Biochemist: The nanobody covers a patch of helices and neighboring loops on a DUF4180 domain-containing protein from Bdellovibrionales.

The target is: MATNIHEYNGKKIAEITGSGIIVGAVNDAMQIMMDQSYAGVRRVIFHKSNVVDDFFDLKTRLLGDLLQKAANYKIKIAFIGDFSTIDSKSLKAFITESNQGKQTFFTETVSAALTALTKP

The starting binder is: QVQLQESGGGLVQAGGSLRLSCAASGRTSNIYRIGWFRQAPGKEREFVATINWSGGSTYYTDSVKGRFTISRDNAKNTVYLQMNSLKPDDTAVYYCAALLIPVRSPGNPDLYEYWGQGTQVTVSS

The predicted pose of the binder on its target:
Amino acid sequence: MATNIHEYNGKKIAEITGSGIIVGAVNDAMQIMMDQSYAGVRRVIFHKSNVVDDFFDLKTRLLGDLLQKAANYKIKIAFIGDFSTIDSKSLKAFITESNQGKQTFFTETVSAALTALTKP
Amino acid sequence: QVQLQESGGGLVQAGGSLRLSCAASGRTSNIYRIGWFRQAPGKEREFVATINWSGGSTYYTDSVKGRFTISRDNAKNTVYLQMNSLKPDDTAVYYCAALLIPVRSPGNPDLYEYWGQGTQVTVSS
């Protein structure tokens, strides 16, 4: 696991990179986000390929639990990956609404994630 | 898994009242919100009201504000829709639904993962 710090629009963003699953449970992501928050970084990027697929099944509550905890600690998240093949109607609807908000974003590129995470 | 069962529907004269119940069972700790939706014949399913499972935050569609009240009985895992001053336009099948993720616009039915079978409300003139 490696952490790439980006600076964009005067904000620091932590991109988490590596091979295989880095986030297998909510606490894995929370530990990473809390470590970054201690360093003054409250915007975190995860790659979909590093997150266990169960997070992207709403019935597991993994994504919902993570996002509620992130909001409580004022941490913004972006997930980078291919979300175009999602079959779940509820997840598709959530992704669409979430991308229009300010807390959680689902993008295909790092550039799009940086833009989304730093919008006023 | 969450199971939802509506009850309390029926036939009522305009100006009357009904109380709908939505009983939740299964993994109810996974519920973020319960919403009520309704569908009249030939129309799309529309949002009526929603309540946080834990916090009591409520939203209502404009046409029912002041007439309908959504509430929750924590001890029974049940959400109620008290419907007062009923109008013929309130005639529909009423569904409760469970939302499993925090959202900004809880009135969108596509966001809800679990649905009950529905209960008919008919308001005669």

How do they meet?

Structural biologist: The binder's CDR3 loop lies against target Leu58, Leu63, Gly64 and Phe94, while CDR1 meets target Arg61. Numbering is sequential along each chain, without an antibody scheme. All structures and binding outcomes here are computed, not measured.

Biochemist: The first candidate is p.Asn30Leu/p.Tyr32Phe. Binder Asn30 rests against target Arg61 and makes a backbone hydrogen bond to it, while Tyr32 grazes target Arg61 and Gln68. What happens?

Structural biologist: The predicted effect is positive, and this becomes the baseline. Leu30 keeps the backbone bond and meets target Lys59, and Phe32 settles against target Arg61 and Gly64. Binder Arg27 and Asn108 gain hydrogen bonds, though Arg104 loses one. Better nonpolar packing may explain the gain, but neither substitution is isolated.

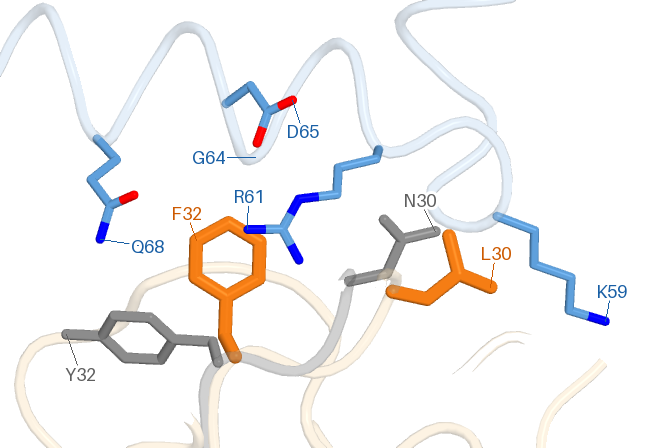
Binder p.Asn30Leu/p.Tyr32Phe near target Lys59, Arg61 and Gly64, with old side chains gray, new ones orange and target residues blue. Here and below, any dashes link polar atoms that lie close in one sampled model; a bond that most other predictions lack is treated as absent in the text.

Biochemist: What about p.Ile31Lys/p.Val103Arg/p.Asn108Lys? Ile31 brushes target Arg61, Val103 contacts target Phe94, and Asn108 hydrogen-bonds to target Glu97.

Structural biologist: It ranks far below the baseline. No reliable binding arrangement emerges, so I can only infer that a charge beside the target's aromatic ring may be costly.

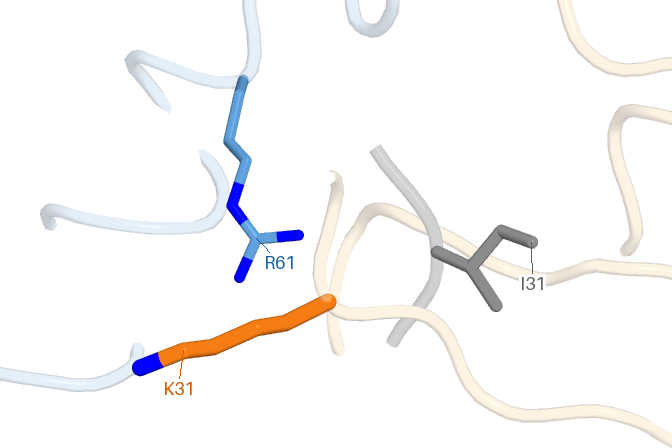
Binder p.Ile31Lys near target Arg61, overlaid on the baseline's pose.

Biochemist: And p.Arg27Gln/p.Val103Ile? Arg27 hydrogen-bonds to the backbone of target Lys59, and Val103 leans on target Phe94.

Structural biologist: Predicted affinity falls. Ile103 reaches target Glu97 as well as Phe94, but Gln27 has no lasting contact. The lost bond or the extra bulk could be responsible.

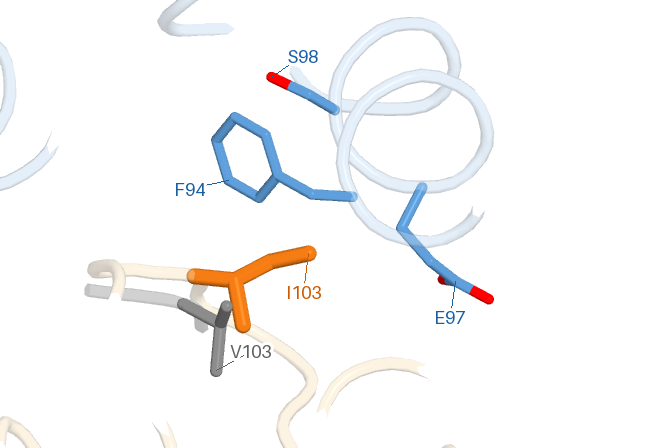
Binder p.Val103Ile beside target Phe94 and Glu97.

Biochemist: In p.Phe32Leu/p.Asp110Ser, the old Phe32 lies against target Arg61 and Gly64, while Asp110 skims target Lys89, Ser90 and Ala93. How does it fare?

Structural biologist: It is a much poorer predicted binder. Leu32 keeps target Arg61 but loses Gly64, and Ser110 stays peripheral. Binder Arg27 and Asn108 lose their hydrogen bonds, while Arg104 and Ser105 gain backbone bonds to target Glu97. A flat ring probably covers the helix at glycine, which lacks a side chain, better than leucine does.

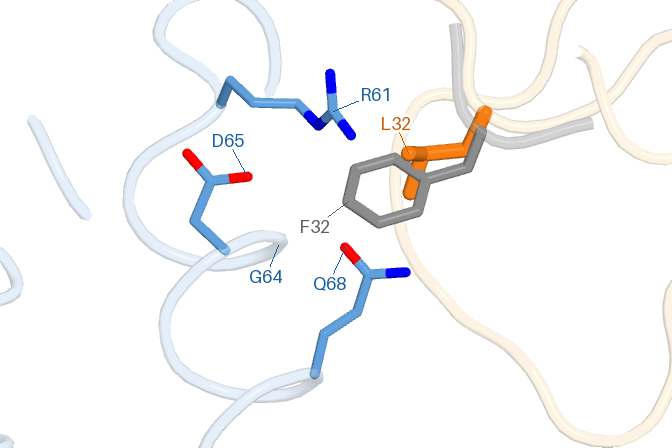
Binder p.Phe32Leu near target Arg61 and Gly64.

Biochemist: Next is p.Phe32Arg/p.Ile101Arg/p.Tyr114Phe. Phe32 covers that same spot, Ile101 nestles among target Leu58, Leu63, Gly64 and Phe94, and Tyr114 grazes target Lys59.

Structural biologist: This is computed to be strongly unfavorable, with no dependable pose. Burying arginine's charge in the nonpolar surroundings of binder position 101 is a plausible cause, though the other substitutions may contribute.

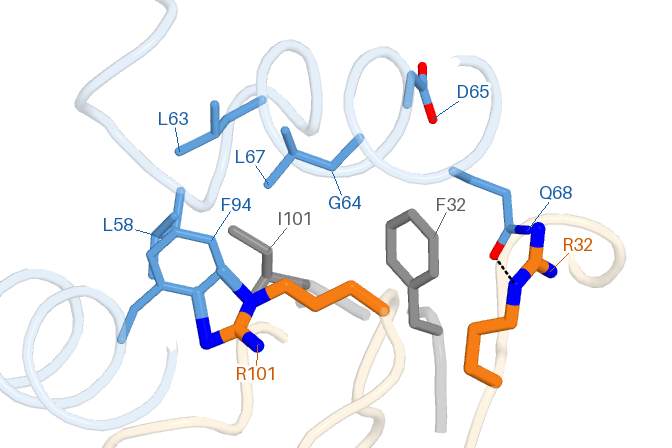
Binder p.Phe32Arg/p.Ile101Arg with target Leu58, Leu63, Gly64 and Phe94.

Biochemist: How about p.Gly55Asp/p.Leu100Ala/p.Leu111Phe? Gly55, in CDR2, has no stable contact. Leu100 touches target Leu58, and Leu111 sits against target Ala93, Phe94 and Glu97.

Structural biologist: Predicted affinity falls sharply, and the binder's placement is uncertain. Alanine may remove useful packing, while phenylalanine may crowd a site that fits leucine.

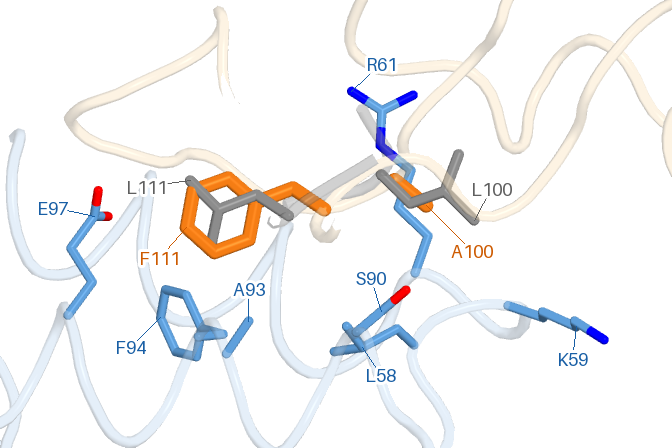
Binder p.Leu100Ala/p.Leu111Phe with target Leu58, Ala93, Phe94 and Glu97.

Biochemist: And p.Ser29Arg/p.Leu111Phe? It replaces the same leucine, along with Ser29, which has a backbone hydrogen bond to target Arg61.

Structural biologist: It ranks far lower, again without a convincing complex. The shared Phe111 becomes a suspect, although it has not appeared alone.

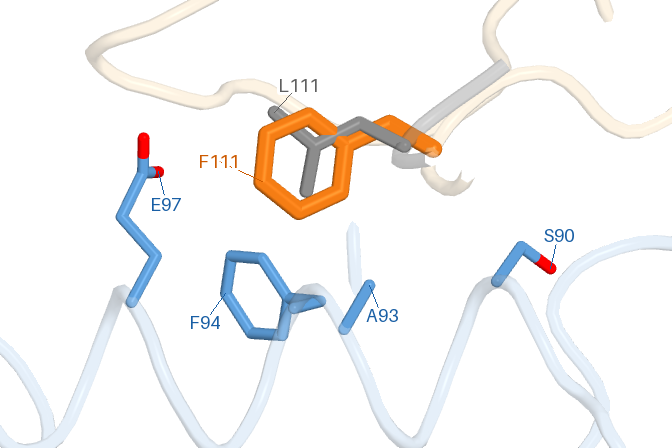
Binder p.Leu111Phe beside target Ala93, Phe94 and Glu97.

Biochemist: What does p.Asn108Tyr/p.Tyr114Ile do? Asn108 touches and hydrogen-bonds to target Glu97, and Tyr114 only brushes target Lys59.

Structural biologist: The predicted effect is strongly negative. Tyr108 holds no contact, and Ile114 remains marginal. Binder Arg27 loses its hydrogen bond, and Leu111 no longer reaches target Glu97. Backbone bonds from binder Arg104 and Ser105 to that glutamate return, but apparently cannot replace the compact amide's fit.

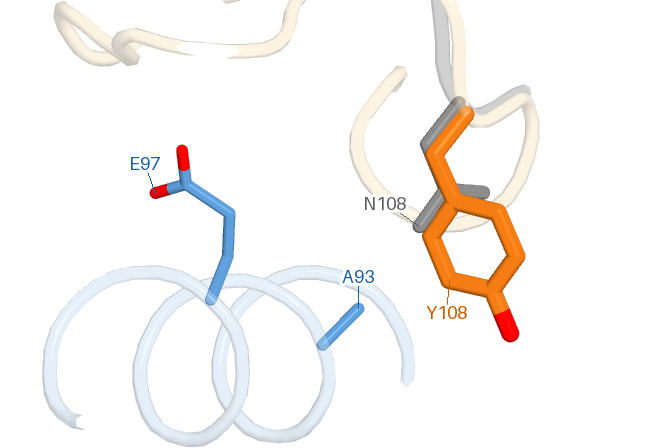
Binder p.Asn108Tyr near target Ala93 and Glu97.

Biochemist: Then comes p.Asn52Ser/p.Gly55Asp. Both positions are in CDR2, and neither touches the target consistently.

Structural biologist: This candidate ranks higher and becomes the baseline. Neither new residue makes a steady contact, and binder Asn108 loses its packing against target Glu97. The contacts do not explain the gain.

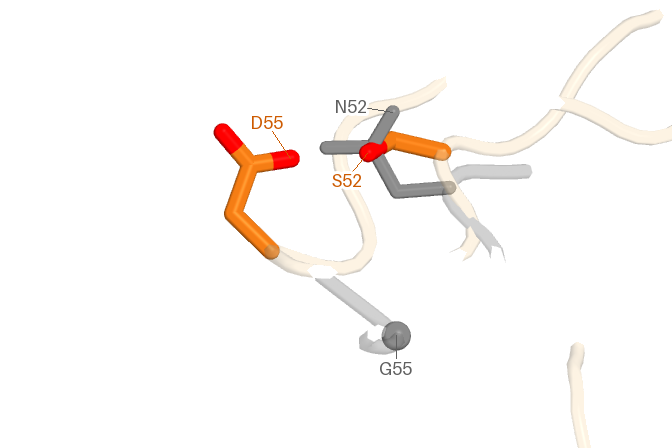
Binder p.Asn52Ser/p.Gly55Asp, with no target residue close enough to draw.

Biochemist: What of p.Phe32Lys/p.Leu111Val? Phe32 now contacts target Arg61, Gly64 and Gln68, and Leu111 contacts target Ala93 and Phe94.

Structural biologist: It is a far poorer predicted binder, with no trustworthy pose. Lysine lacks the flat ring and valine is shorter than leucine, so both patches may lose packing.

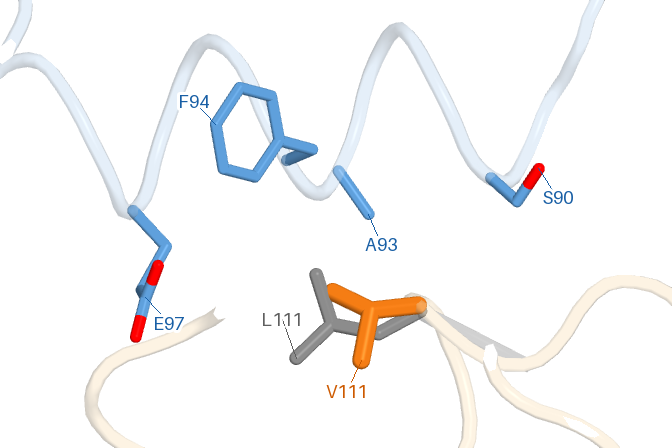
Binder p.Leu111Val beside target Ala93 and Phe94.

Biochemist: And p.Leu100Ala/p.Leu111Phe on this baseline? Leu100 now just skims target Leu58 and Lys59, while Leu111 rests on target Ala93 and Phe94.

Structural biologist: The pair is computed to be highly unfavorable, and the complex is unresolved. Because the baseline already has Asp55, these two substitutions suffice for the predicted loss.

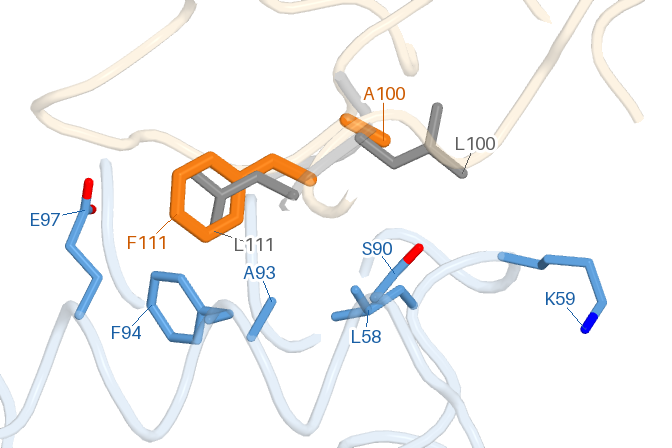
Binder p.Leu100Ala/p.Leu111Phe with target Leu58, Lys59, Ala93 and Phe94.

Biochemist: Consider p.Leu30Val/p.Ile31Ala/p.Phe32Ser. Leu30 contacts target Lys59 and Arg61, Ile31 grazes that arginine, and Phe32 spans target Arg61, Gly64 and Gln68.

Structural biologist: The predicted effect is negative. Val30 touches target Arg61 and makes a backbone bond to it, but Ala31 and Ser32 hardly reach it. Binder Ser29 loses its backbone bond and Pro102 leaves target Gln68, although Leu100 packs more closely. The smaller side chains probably cover too little surface.

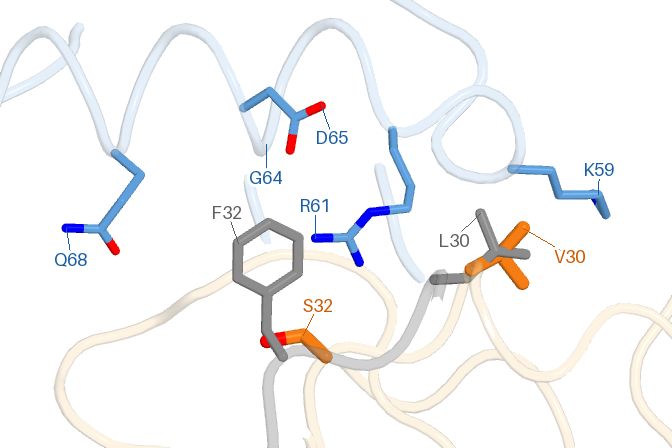
Binder p.Leu30Val/p.Phe32Ser near target Lys59, Arg61, Gly64 and Gln68.

Biochemist: How does p.Ser29Tyr/p.Ile31Phe/p.Ser105Lys compare? Ser29 has its backbone bond to target Arg61, Ile31 brushes the same residue, and Ser105 grazes target Glu97.

Structural biologist: Predicted affinity rises, and all three substitutions join the baseline. Tyr29 keeps the backbone bond, Phe31 and Lys105 remain peripheral, and binder Asn108 regains its packing against target Glu97. Lysine may complement that glutamate's charge, but the contacts single out no cause.

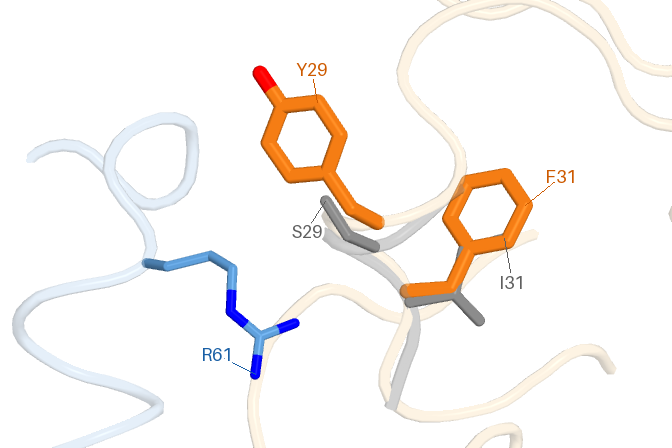
Binder p.Ser29Tyr/p.Ile31Phe beside target Arg61.

Biochemist: Next is p.Arg27Phe/p.Leu111Trp/p.Glu113Gln. Arg27 now only skims target Lys59, and Leu111 contacts target Ala93, Phe94 and Glu97. Glu113 forms a salt bridge with target Lys59 and a hydrogen bond to target Ser90.

Structural biologist: It ranks much lower, and no credible pose emerges. Tryptophan may be too large for the leucine's site, and neutral glutamine cannot keep a salt bridge.

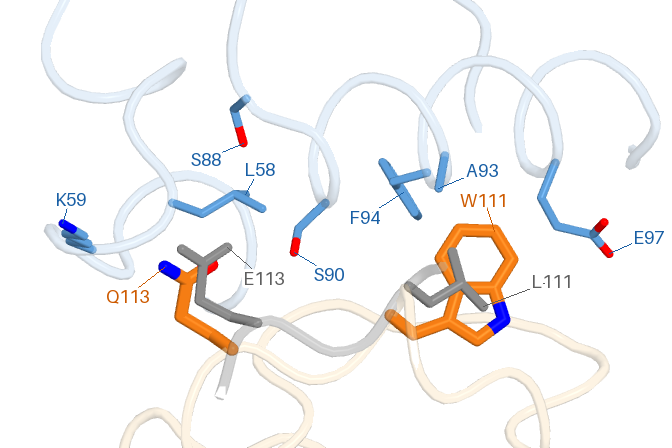
Binder p.Leu111Trp/p.Glu113Gln with target Lys59, Ser90, Ala93 and Phe94.

Biochemist: What about p.Pro102Thr/p.Tyr114Thr? Pro102 lies against target Gly64 and Gln68, and Tyr114 now rests on target Lys59.

Structural biologist: Predicted affinity falls steeply. Thr102 only grazes target Gly64, Gln68 and Phe94, and Thr114 has no stable contact. Beyond the lost packing, CDR3 may miss proline's rigidity.

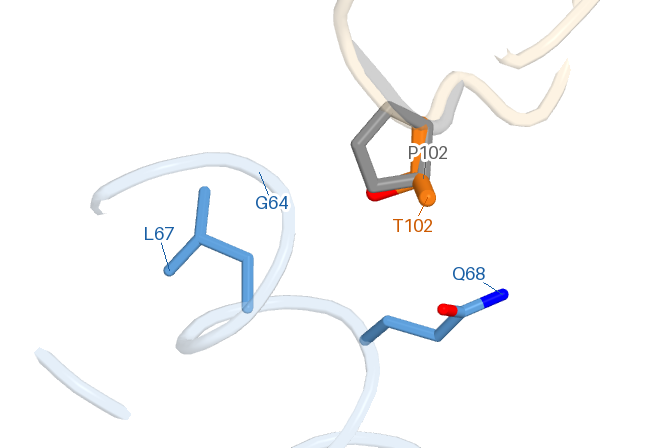
Binder p.Pro102Thr near target Gly64, Leu67 and Gln68.

Biochemist: And p.Pro102Asn/p.Asp110Phe? Pro102 has those same partners, and Asp110 now forms a salt bridge with target Lys89.

Structural biologist: This is computed to be strongly unfavorable. Asn102 hydrogen-bonds to target Gln68, but Phe110 gives up the salt bridge for only glancing contact, and binder Asn108 loses packing on target Glu97. The new bond apparently cannot offset losing proline's shape and the charge pair.

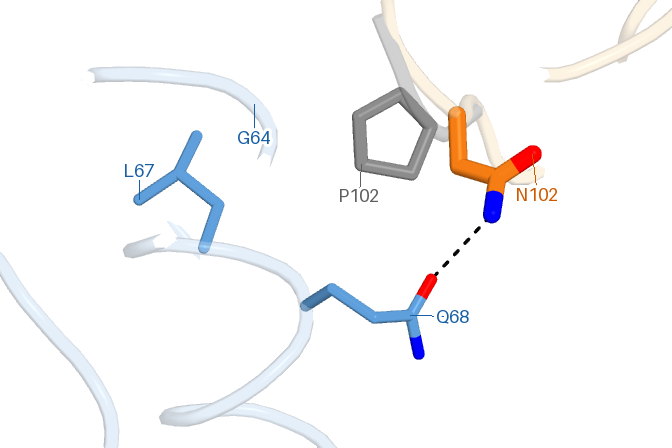
Binder p.Pro102Asn near target Gly64, Leu67 and Gln68.

Biochemist: How does p.Leu111Arg/p.Tyr112Val fare? Leu111 sits against target Ala93, Phe94 and Glu97, and Tyr112 brushes target Ser90.

Structural biologist: It is a much poorer predicted binder. Arg111 gains a salt bridge with target Glu97 but loses target Phe94, and Val112 stays marginal. Binder Ile101 leaves target Leu63, though Phe32 and Leu100 gain contacts. The salt bridge seems a poor exchange for hydrophobic packing.

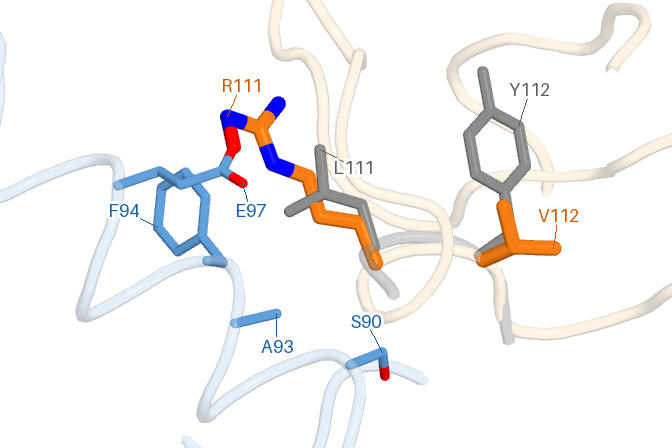
Binder p.Leu111Arg/p.Tyr112Val with target Ser90, Ala93, Phe94 and Glu97.

Biochemist: Which design ranks highest overall?

Structural biologist: The one carrying p.Ser29Tyr/p.Asn30Leu/p.Ile31Phe/p.Tyr32Phe/p.Asn52Ser/p.Gly55Asp/p.Ser105Lys. It is a far better predicted binder than the start, with a confidently modelled interface.

Its sequence is: QVQLQESGGGLVQAGGSLRLSCAASGRTYLFFRIGWFRQAPGKEREFVATISWSDGSTYYTDSVKGRFTISRDNAKNTVYLQMNSLKPDDTAVYYCAALLIPVRKPGNPDLYEYWGQGTQVTVSS

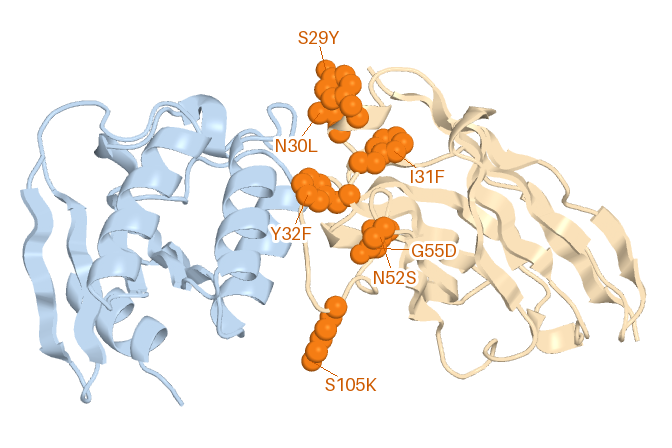
The whole final complex, with the target pale blue, the binder pale orange and side chains that differ from the start as orange spheres.

Biochemist: So what does this target want from a binder?

Structural biologist: The predictions favor a nonpolar CDR3 center: Leu100 and Ile101 against target Leu58, with Ile101, Val103 and Leu111 around target Phe94, and Pro102 on target Gly64 and Gln68. In CDR1, they favor Leu30 along target Lys59 and Arg61, and a phenylalanine ring at 32 over target Gly64. Polar partners line the edge, with binder Asn108, Asp110 and Glu113 meeting target Glu97, Lys89 and Lys59, respectively.

The predictions disfavor positive charges in the nonpolar center, resizing Leu111, replacing Phe32 or Pro102, and removing those polar partners. Since every candidate combines substitutions, each single-position preference remains an inference.